User: What is the target, and where is the site?

Advisor: It is ScpB, a subunit of the bacterial SMC-Scp complex, which helps organize chromosomes. The site is a largely hydrophobic surface of helices and loops.

User: Here is the target sequence: MEDERLKSAAEAILFAAGQSVPLGGIAKALGVSDKAAKELLEELKREYDRANRGIRLVQMENEYQMLSRGDYIEYIRRIIRGTSSAFMSQAALETLAIVAYRQPVTRSDVEFIRGVSSSSSLDLLIERGLVRPGEKLDIPGRPMGYETTGEFLKLMNLETLTDLPDFETFSEGLQLRLGENTEVENG

And here is the starting minibinder: DPEDEFREILSDEELEEAREKGLLQLLALFLMAYRIIRRRSGEGEDDEEEVARFIRENYREVMRRR

Predicted starting complex, target first:
């Protein structure tokens, strides 16, 4: 009974927020530990997945977001015109593809793969909410690693990142490109 | 721009299906990723024909989301 009330409260929070919500914020609002909140949210997510409803719960790192299910996008588009229906420039799309398939990546990784400066295209993707800084990488210089967001999954109509076509194969291909950047005489 | 590129690869019905399912951006990303990987392989000249073939062969898999 109490767990069901808390689960319904979490659902209401996610519905009212209309964007991603940090797990810690949900936990504080519910008056429970992060672990307990996570268990409730994962149970809620499974319930939506099994019920085949029109909505789903997506997790991105330590944030959760309520989204419509992709199966119904054609109905949604008949009423709600996409605000980002314009196709991205080639530079932005190229940068996004690199981040999407090989995250986490640094700015220099993107520039190496593309062979040109990429600061503006990466900043544009960040401004649009498709890419975000993640964590500093545990390599010399501790550069910022970049990753895609829940808005990216929404734009691509994907449930999870690994649903990207040929995800592992293309990720490996891009990793080989980065190996060339960091190659050493005995590497 | 990506939609124009797909007009030479997919039928009008396939393109409309992708648009209605909201998968045009995903196809554009997939195409771009493939081009990036191919470019590292050192060949970009006749890539347009190979890209077109790759998309045709993989279109159904992309459209078959979980």
């Amino acid at each position: 009974m109490e767990d069901e009330r808390l689960k319904s409260a979490a659902e209401a929070i996610l519905f009212a927020a209309g964007q991603s919500v940090p797990l810690g914020g949900i936990a504080k609002a519910l008056g429970v530990s992060d672990k307990a909140a996570k268990e409730l949210l994962e149970e809620l997510k499974r319930e939506y997945d099994r019920a085949n409803r029109g909505i789903r719960l997506v997790q991105m790192e330590n944030e959760y977001q309520m989204l419509s299910r992709g199966d119904y996008i054609e109905y949604i588009r008949r009423i709600i015109r996409g605000t980002s229906s314009a196709f991205m420039s080639q530079a932005a799309l190229e940068t996004l593809a690199i981040v999407a398939y090989r995250q986490p990546v640094t700015r220099s990784d993107v520039e190496f793969i593309r062979g040109v400066s990429s600061s503006s295209s990466l900043d544009l993707l960040i401004e649009r909410g498709l890419v975000r800084p993640g964590e500093k990488l545990d390599i010399p210089g501790r550069p910022m690693g970049y990753e895609t967001t829940g808005e990216f999954l929404k734009l691509m109509n994907l449930e999870t990142l690994t649903d990207l076509p040929d995800f592992e194969t293309f990720s490996e291909g891009l990793q080989l490109r980065l190996g060339e950047n960091t190659e050493v005489e005995n590497g | 721009d990506p939609e124009d590129e797909f007009r030479e690869i997919l039928s009008d019905e396939e393109l409309e299906e992708a648009r209605e399912k909201g998968l045009l951006q995903l196809l554009a990303l997939f195409l771009m990723a493939y081009r990036i990987i191919r470019r590292r392989s050192g060949e970009g000249e006749d890539d347009e024909e190979e890209v077109a073939r790759f998309i045709r062969e993989n279109y159904r898999e992309v459209m078959r989301r979980r």

How do they meet?

Advisor: Mainly through binder helix 3, which runs from target Met156 past Ala97 to Phe170. All structures and outcomes here are predictions, with no affinity measurements behind them. Each mutant is compared with the parent, the best design so far.

User: What do L29V, M32L, I37K and R40A do in that helix?

Advisor: The modelled interaction gets weaker. Binder Leu29 nestles among target Leu93, Leu96, Ala97, Phe152 and Met156, while the shorter valine reaches only Ala97 and Met156. Binder Ala40 also gives up a salt bridge to target Glu180. Either loss could contribute.

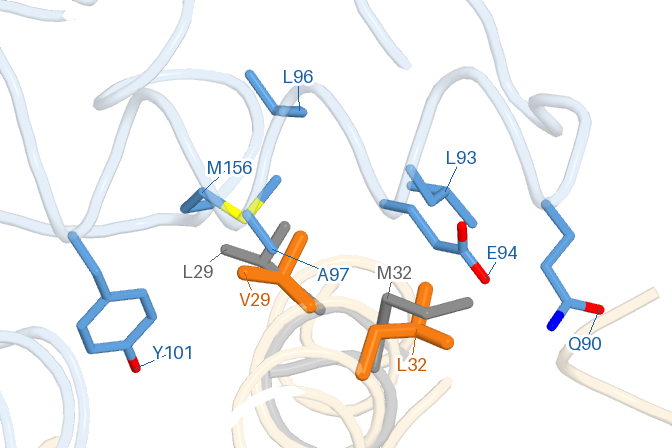
L29V and M32L near target Leu93, Ala97 and Met156, with old side chains gray, new ones orange and target residues blue. Here and below, any dashes link polar atoms that lie close in one sampled model; the discussion ignores those that don't recur across predictions.

User: How about E20K, A28Y, R40E and R66W?

Advisor: This mutant comes out behind in the prediction. The charge swaps look favorable: binder Lys20 removes a like-charge pairing with target Glu74, and binder Glu40 forms a salt bridge with target Arg177. However, the bridge to target Glu180 goes, as does packing on target Phe87 and between binder Met32 and target Ala97. No single cause stands out.

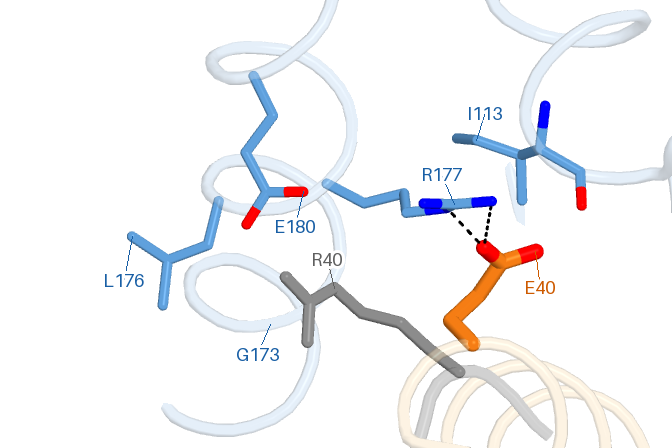
R40E near target Arg177 and Glu180.

User: And E20Y, K21T, Q25M and I36W?

Advisor: The predicted effect is strongly negative, with no reliable placement of the binder. The parent's Ile36 fits against target Glu94 and Ile98, where tryptophan may be too bulky, though the other mutations could matter too.

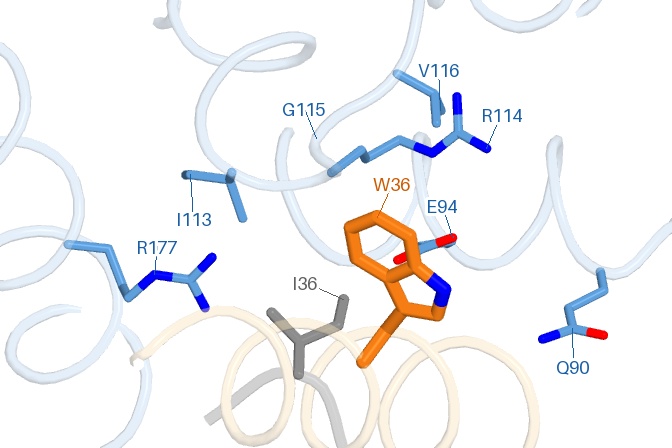
I36W laid onto the parent's pose, near target Glu94 and Ile113.

User: What happens with L29W, I36Y, R39K and R65D?

Advisor: The modelled interaction gets much weaker, and the binding mode is uncertain. Large rings replace binder Leu29 and Ile36, both packed against the target, so crowding is plausible. Binder Arg39's salt bridge to target Glu94 may also suffer.

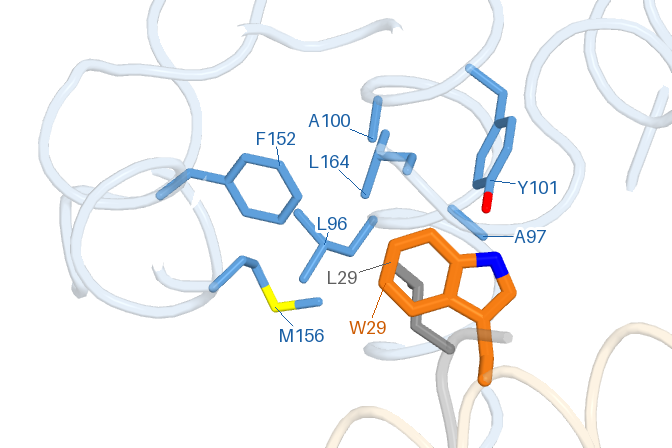
L29W near target Leu96, Phe152 and Met156.

User: What about E20Q, K21F, L23V and A33S?

Advisor: The prediction is about level with the parent. Binder Phe21 keeps the hydrogen bond to target Asn157, which uses the binder's backbone. Binder Ser33, nearly as small as alanine, still sits against target Tyr101 and Phe170.

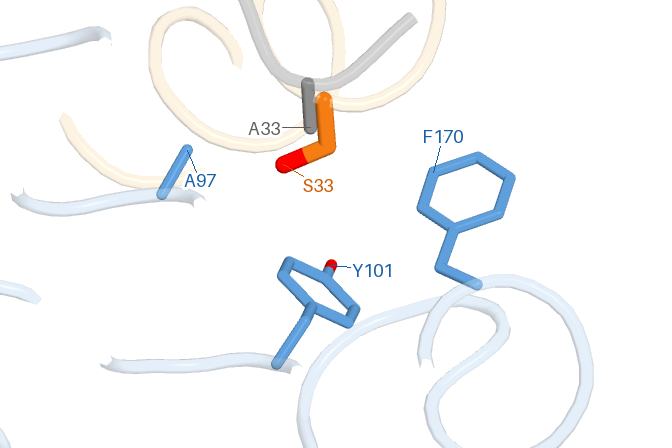
A33S beside target Tyr101 and Phe170.

User: How do F30S, M32L, I37Y and R66N fare?

Advisor: They come out ahead in the prediction and together form the new parent. Binder Tyr37 covers target Thr169, Phe170 and Gly173, where isoleucine touched Phe170 and Leu174. Binder Leu32 trades target Ala97 for Gln90, and binder Ser30 retains only target Pro165. Binder Arg40 leaves the like-charged target Arg177 and hydrogen-bonds to the backbone of target Gln175. The broad tyrosine ring may help, but its share isn't isolated.

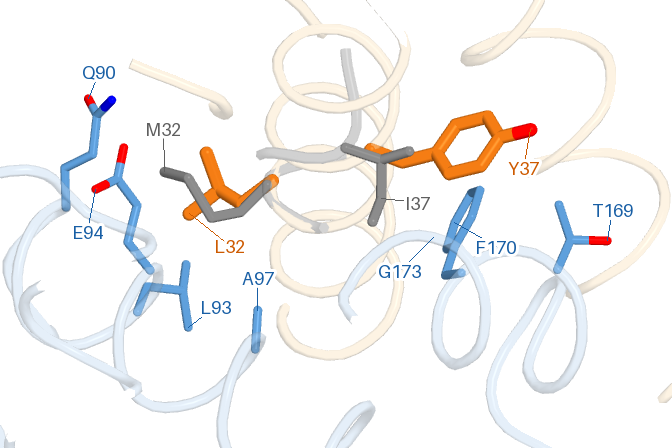
M32L and I37Y near target Gln90, Leu93, Thr169 and Phe170.

User: What do R19K and Y37K do to that parent?

Advisor: The predicted effect is negative. Binder position 19 has no lasting target contact either way. Binder Lys37 keeps tyrosine's neighbors, but a flexible, charged chain probably suits target Phe170 less well. Binder Arg39 also loses a hydrogen bond to the backbone of target Ile113.

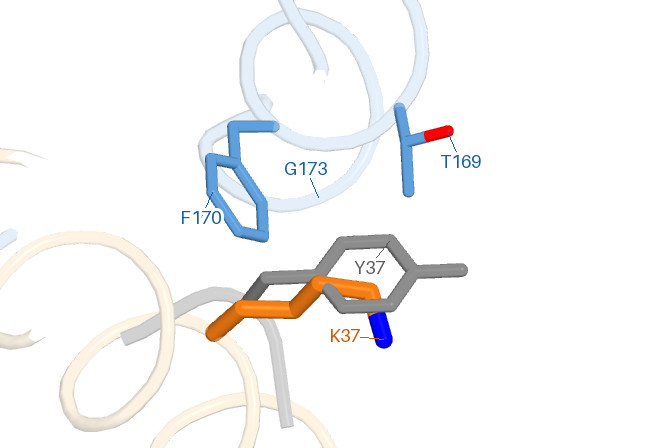
Y37K beside target Thr169, Phe170 and Gly173.

User: And L23F, S30L, Y34F and N66R?

Advisor: The modelled interaction weakens. Binder Leu30 and Phe34 keep their target partners, Pro165 and Phe170, and binder Arg66 gains a salt bridge to target Asp71. Yet binder Leu29 slips off target Leu93, and binder Tyr37 off target Thr169. With other contacts both gained and lost, the cause is unclear.

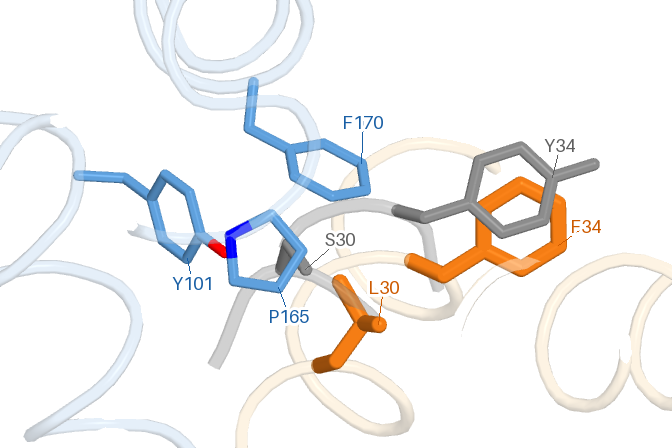
S30L and Y34F near target Pro165 and Phe170.

User: What about L23I and I36H?

Advisor: The pair falls behind in the prediction. Binder Ile36 packs against target Ile98 and Leu174, whereas the more polar histidine meets Ile113 instead, suggesting a poorer hydrophobic fit. Binder position 23 also loses target Asn157.

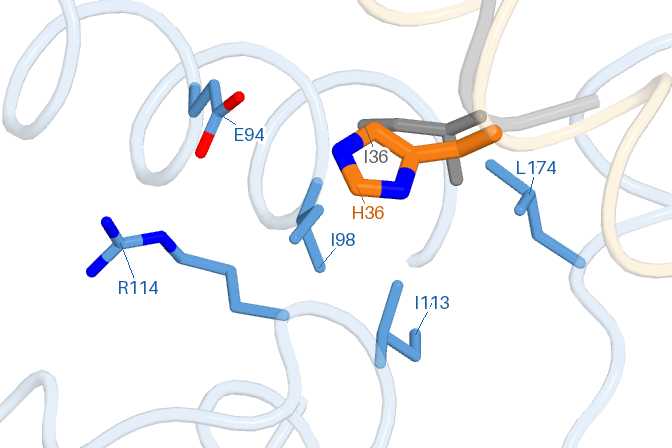
I36H near target Ile98, Ile113 and Leu174.

User: How do Y34I and R65E turn out?

Advisor: Far behind in the prediction, with no dependable pose. The parent's Tyr34 rests on target Phe170, and its Arg65 hydrogen-bonds to the backbone of target Asp163. Isoleucine lacks the ring, and glutamate would face an acidic residue, so either could be responsible.

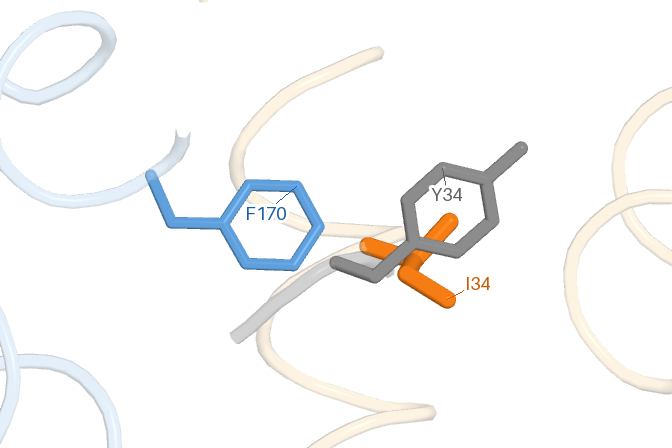
Y34I beside target Phe170.

User: What of L26M, L29W, Y34R and I36Y?

Advisor: The predicted effect is severely negative, and the binder's position is unresolved. L29W and I36Y appear together again, consistent with crowding. But binder Leu26, on target Met156, Leu158 and Pro165, changes too, as does the ring against target Phe170.

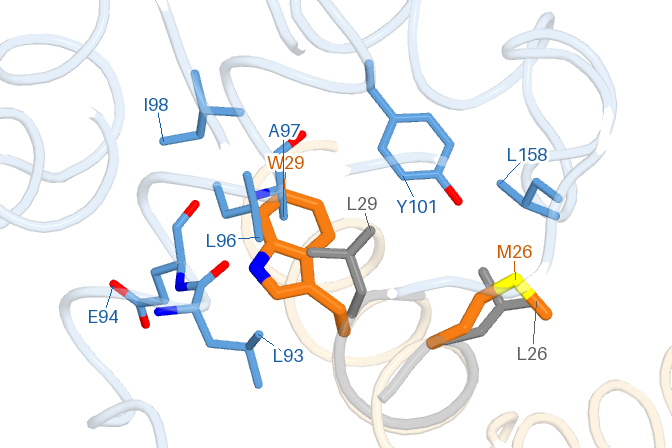
L29W and L26M laid onto the parent's pose, near target Leu96, Ala97 and Leu158.

User: And D1E with L29M?

Advisor: The modelled interaction is essentially unchanged. Binder Met29 exchanges target Leu93 for Ala100 and keeps the rest of the pocket, which apparently accepts a flexible hydrophobic chain near leucine's size. Binder position 1 loses its backbone hydrogen bond to target Gln90.

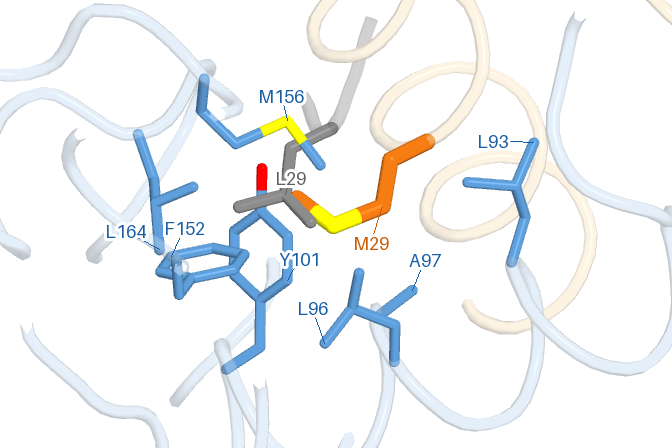
L29M among target Leu96, Ala97, Phe152 and Met156.

User: What about D1S with Q25H?

Advisor: The modelled interaction gets stronger, and both mutations are carried forward. Binder His25 lies against target Leu155 and Met156, where the parent's glutamine reaches only Met156. Binder Ser1 just grazes target Gln90, much as Glu1 does in the previous mutant. That points toward the histidine ring, though it is never tested alone.

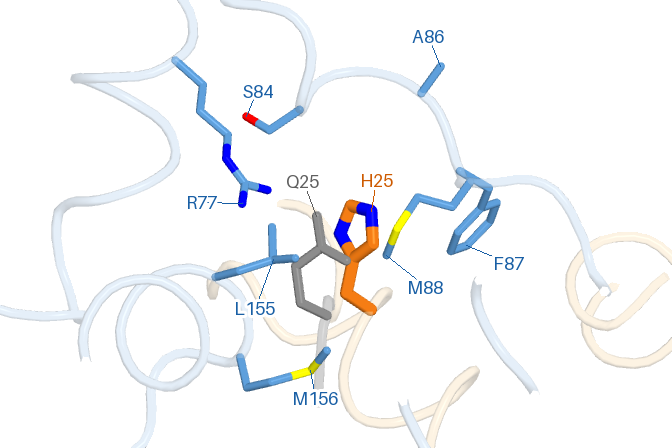
Q25H beside target Leu155 and Met156.

User: How do E20K and L26N do?

Advisor: They come out far behind in the prediction. Binder Asn26 hydrogen-bonds to the backbone of target Met156 but gives up leucine's packing on Met156, Leu158 and Pro165, probably a poor trade on such a hydrophobic patch. Binder position 20 also loses target Glu74, despite now having the opposite charge.

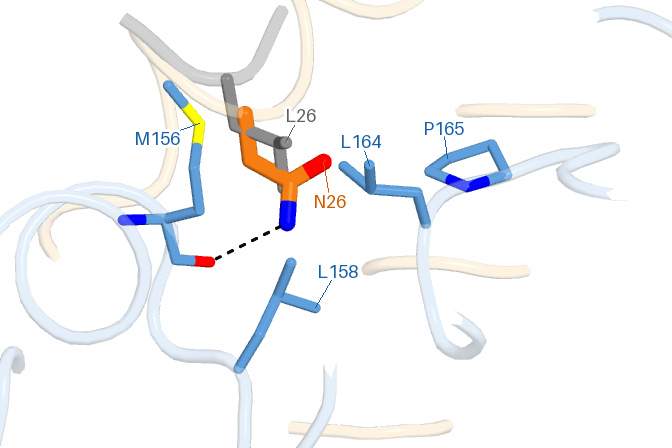
L26N near target Met156, Leu158 and Pro165.

User: And L24F, Y37Q, R39E and R40L?

Advisor: The predicted effect is heavily negative, leaving no trustworthy pose. In the parent, binder Leu24 touches target Phe87, binder Tyr37 covers target Phe170, and binder Arg40 lies along target Ile113 and Leu174. Disturbing both ends of helix 3 may be too much.

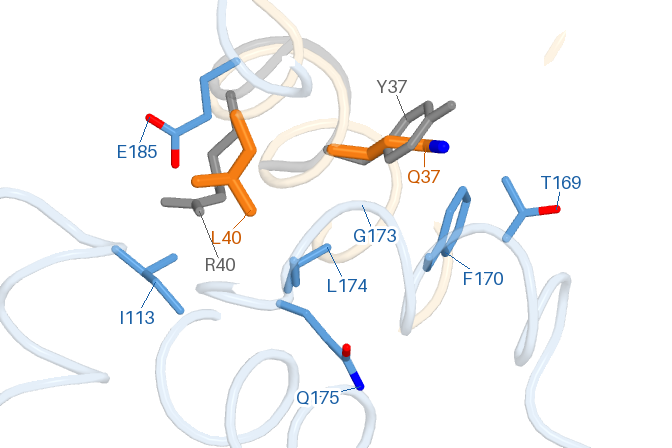
R40L and Y37Q laid onto the parent's pose, near target Ile113, Phe170 and Leu174.

User: Which design is best overall?

Advisor: The one carrying D1S, Q25H, F30S, M32L, I37Y and R66N. It comes out ahead of the start in the prediction, with a confidently modelled interface.

Its sequence is: SPEDEFREILSDEELEEAREKGLLHLLALSLLAYRIYRRRSGEGEDDEEEVARFIRENYREVMRRN

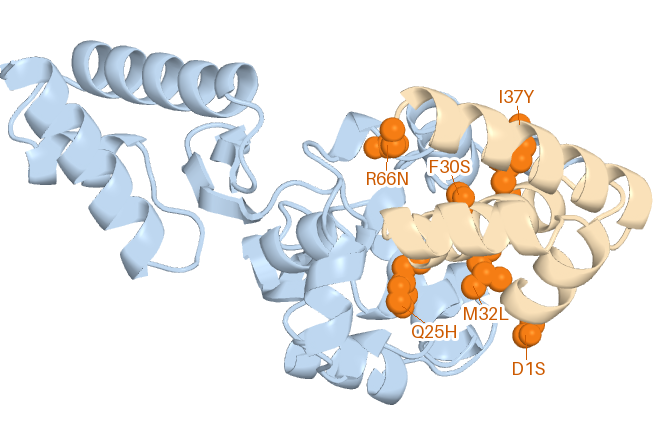
The whole final complex, with the target pale blue, the binder pale orange and side chains that differ from the start as orange spheres.

User: So what does this target want from a binder?

Advisor: The predictions favor a helix with medium-sized hydrophobic side chains: binder Leu26 on target Met156, Leu158 and Pro165, binder Leu29 or Met29 by target Leu96 and Phe152, binder Leu32 on target Leu93, and binder Ile36 on target Ile98 and Leu174. They also favor a small residue at binder position 33, tyrosines at 34 and 37 around target Phe170, and histidine at 25 against target Leu155.

Most mutations come in groups, so these preferences are inferences. The predictions argue against large rings at binder positions 29 and 36, polar replacements at 26 and 36, losing the rings at 34 and 37, and relying on a new salt bridge to offset lost packing.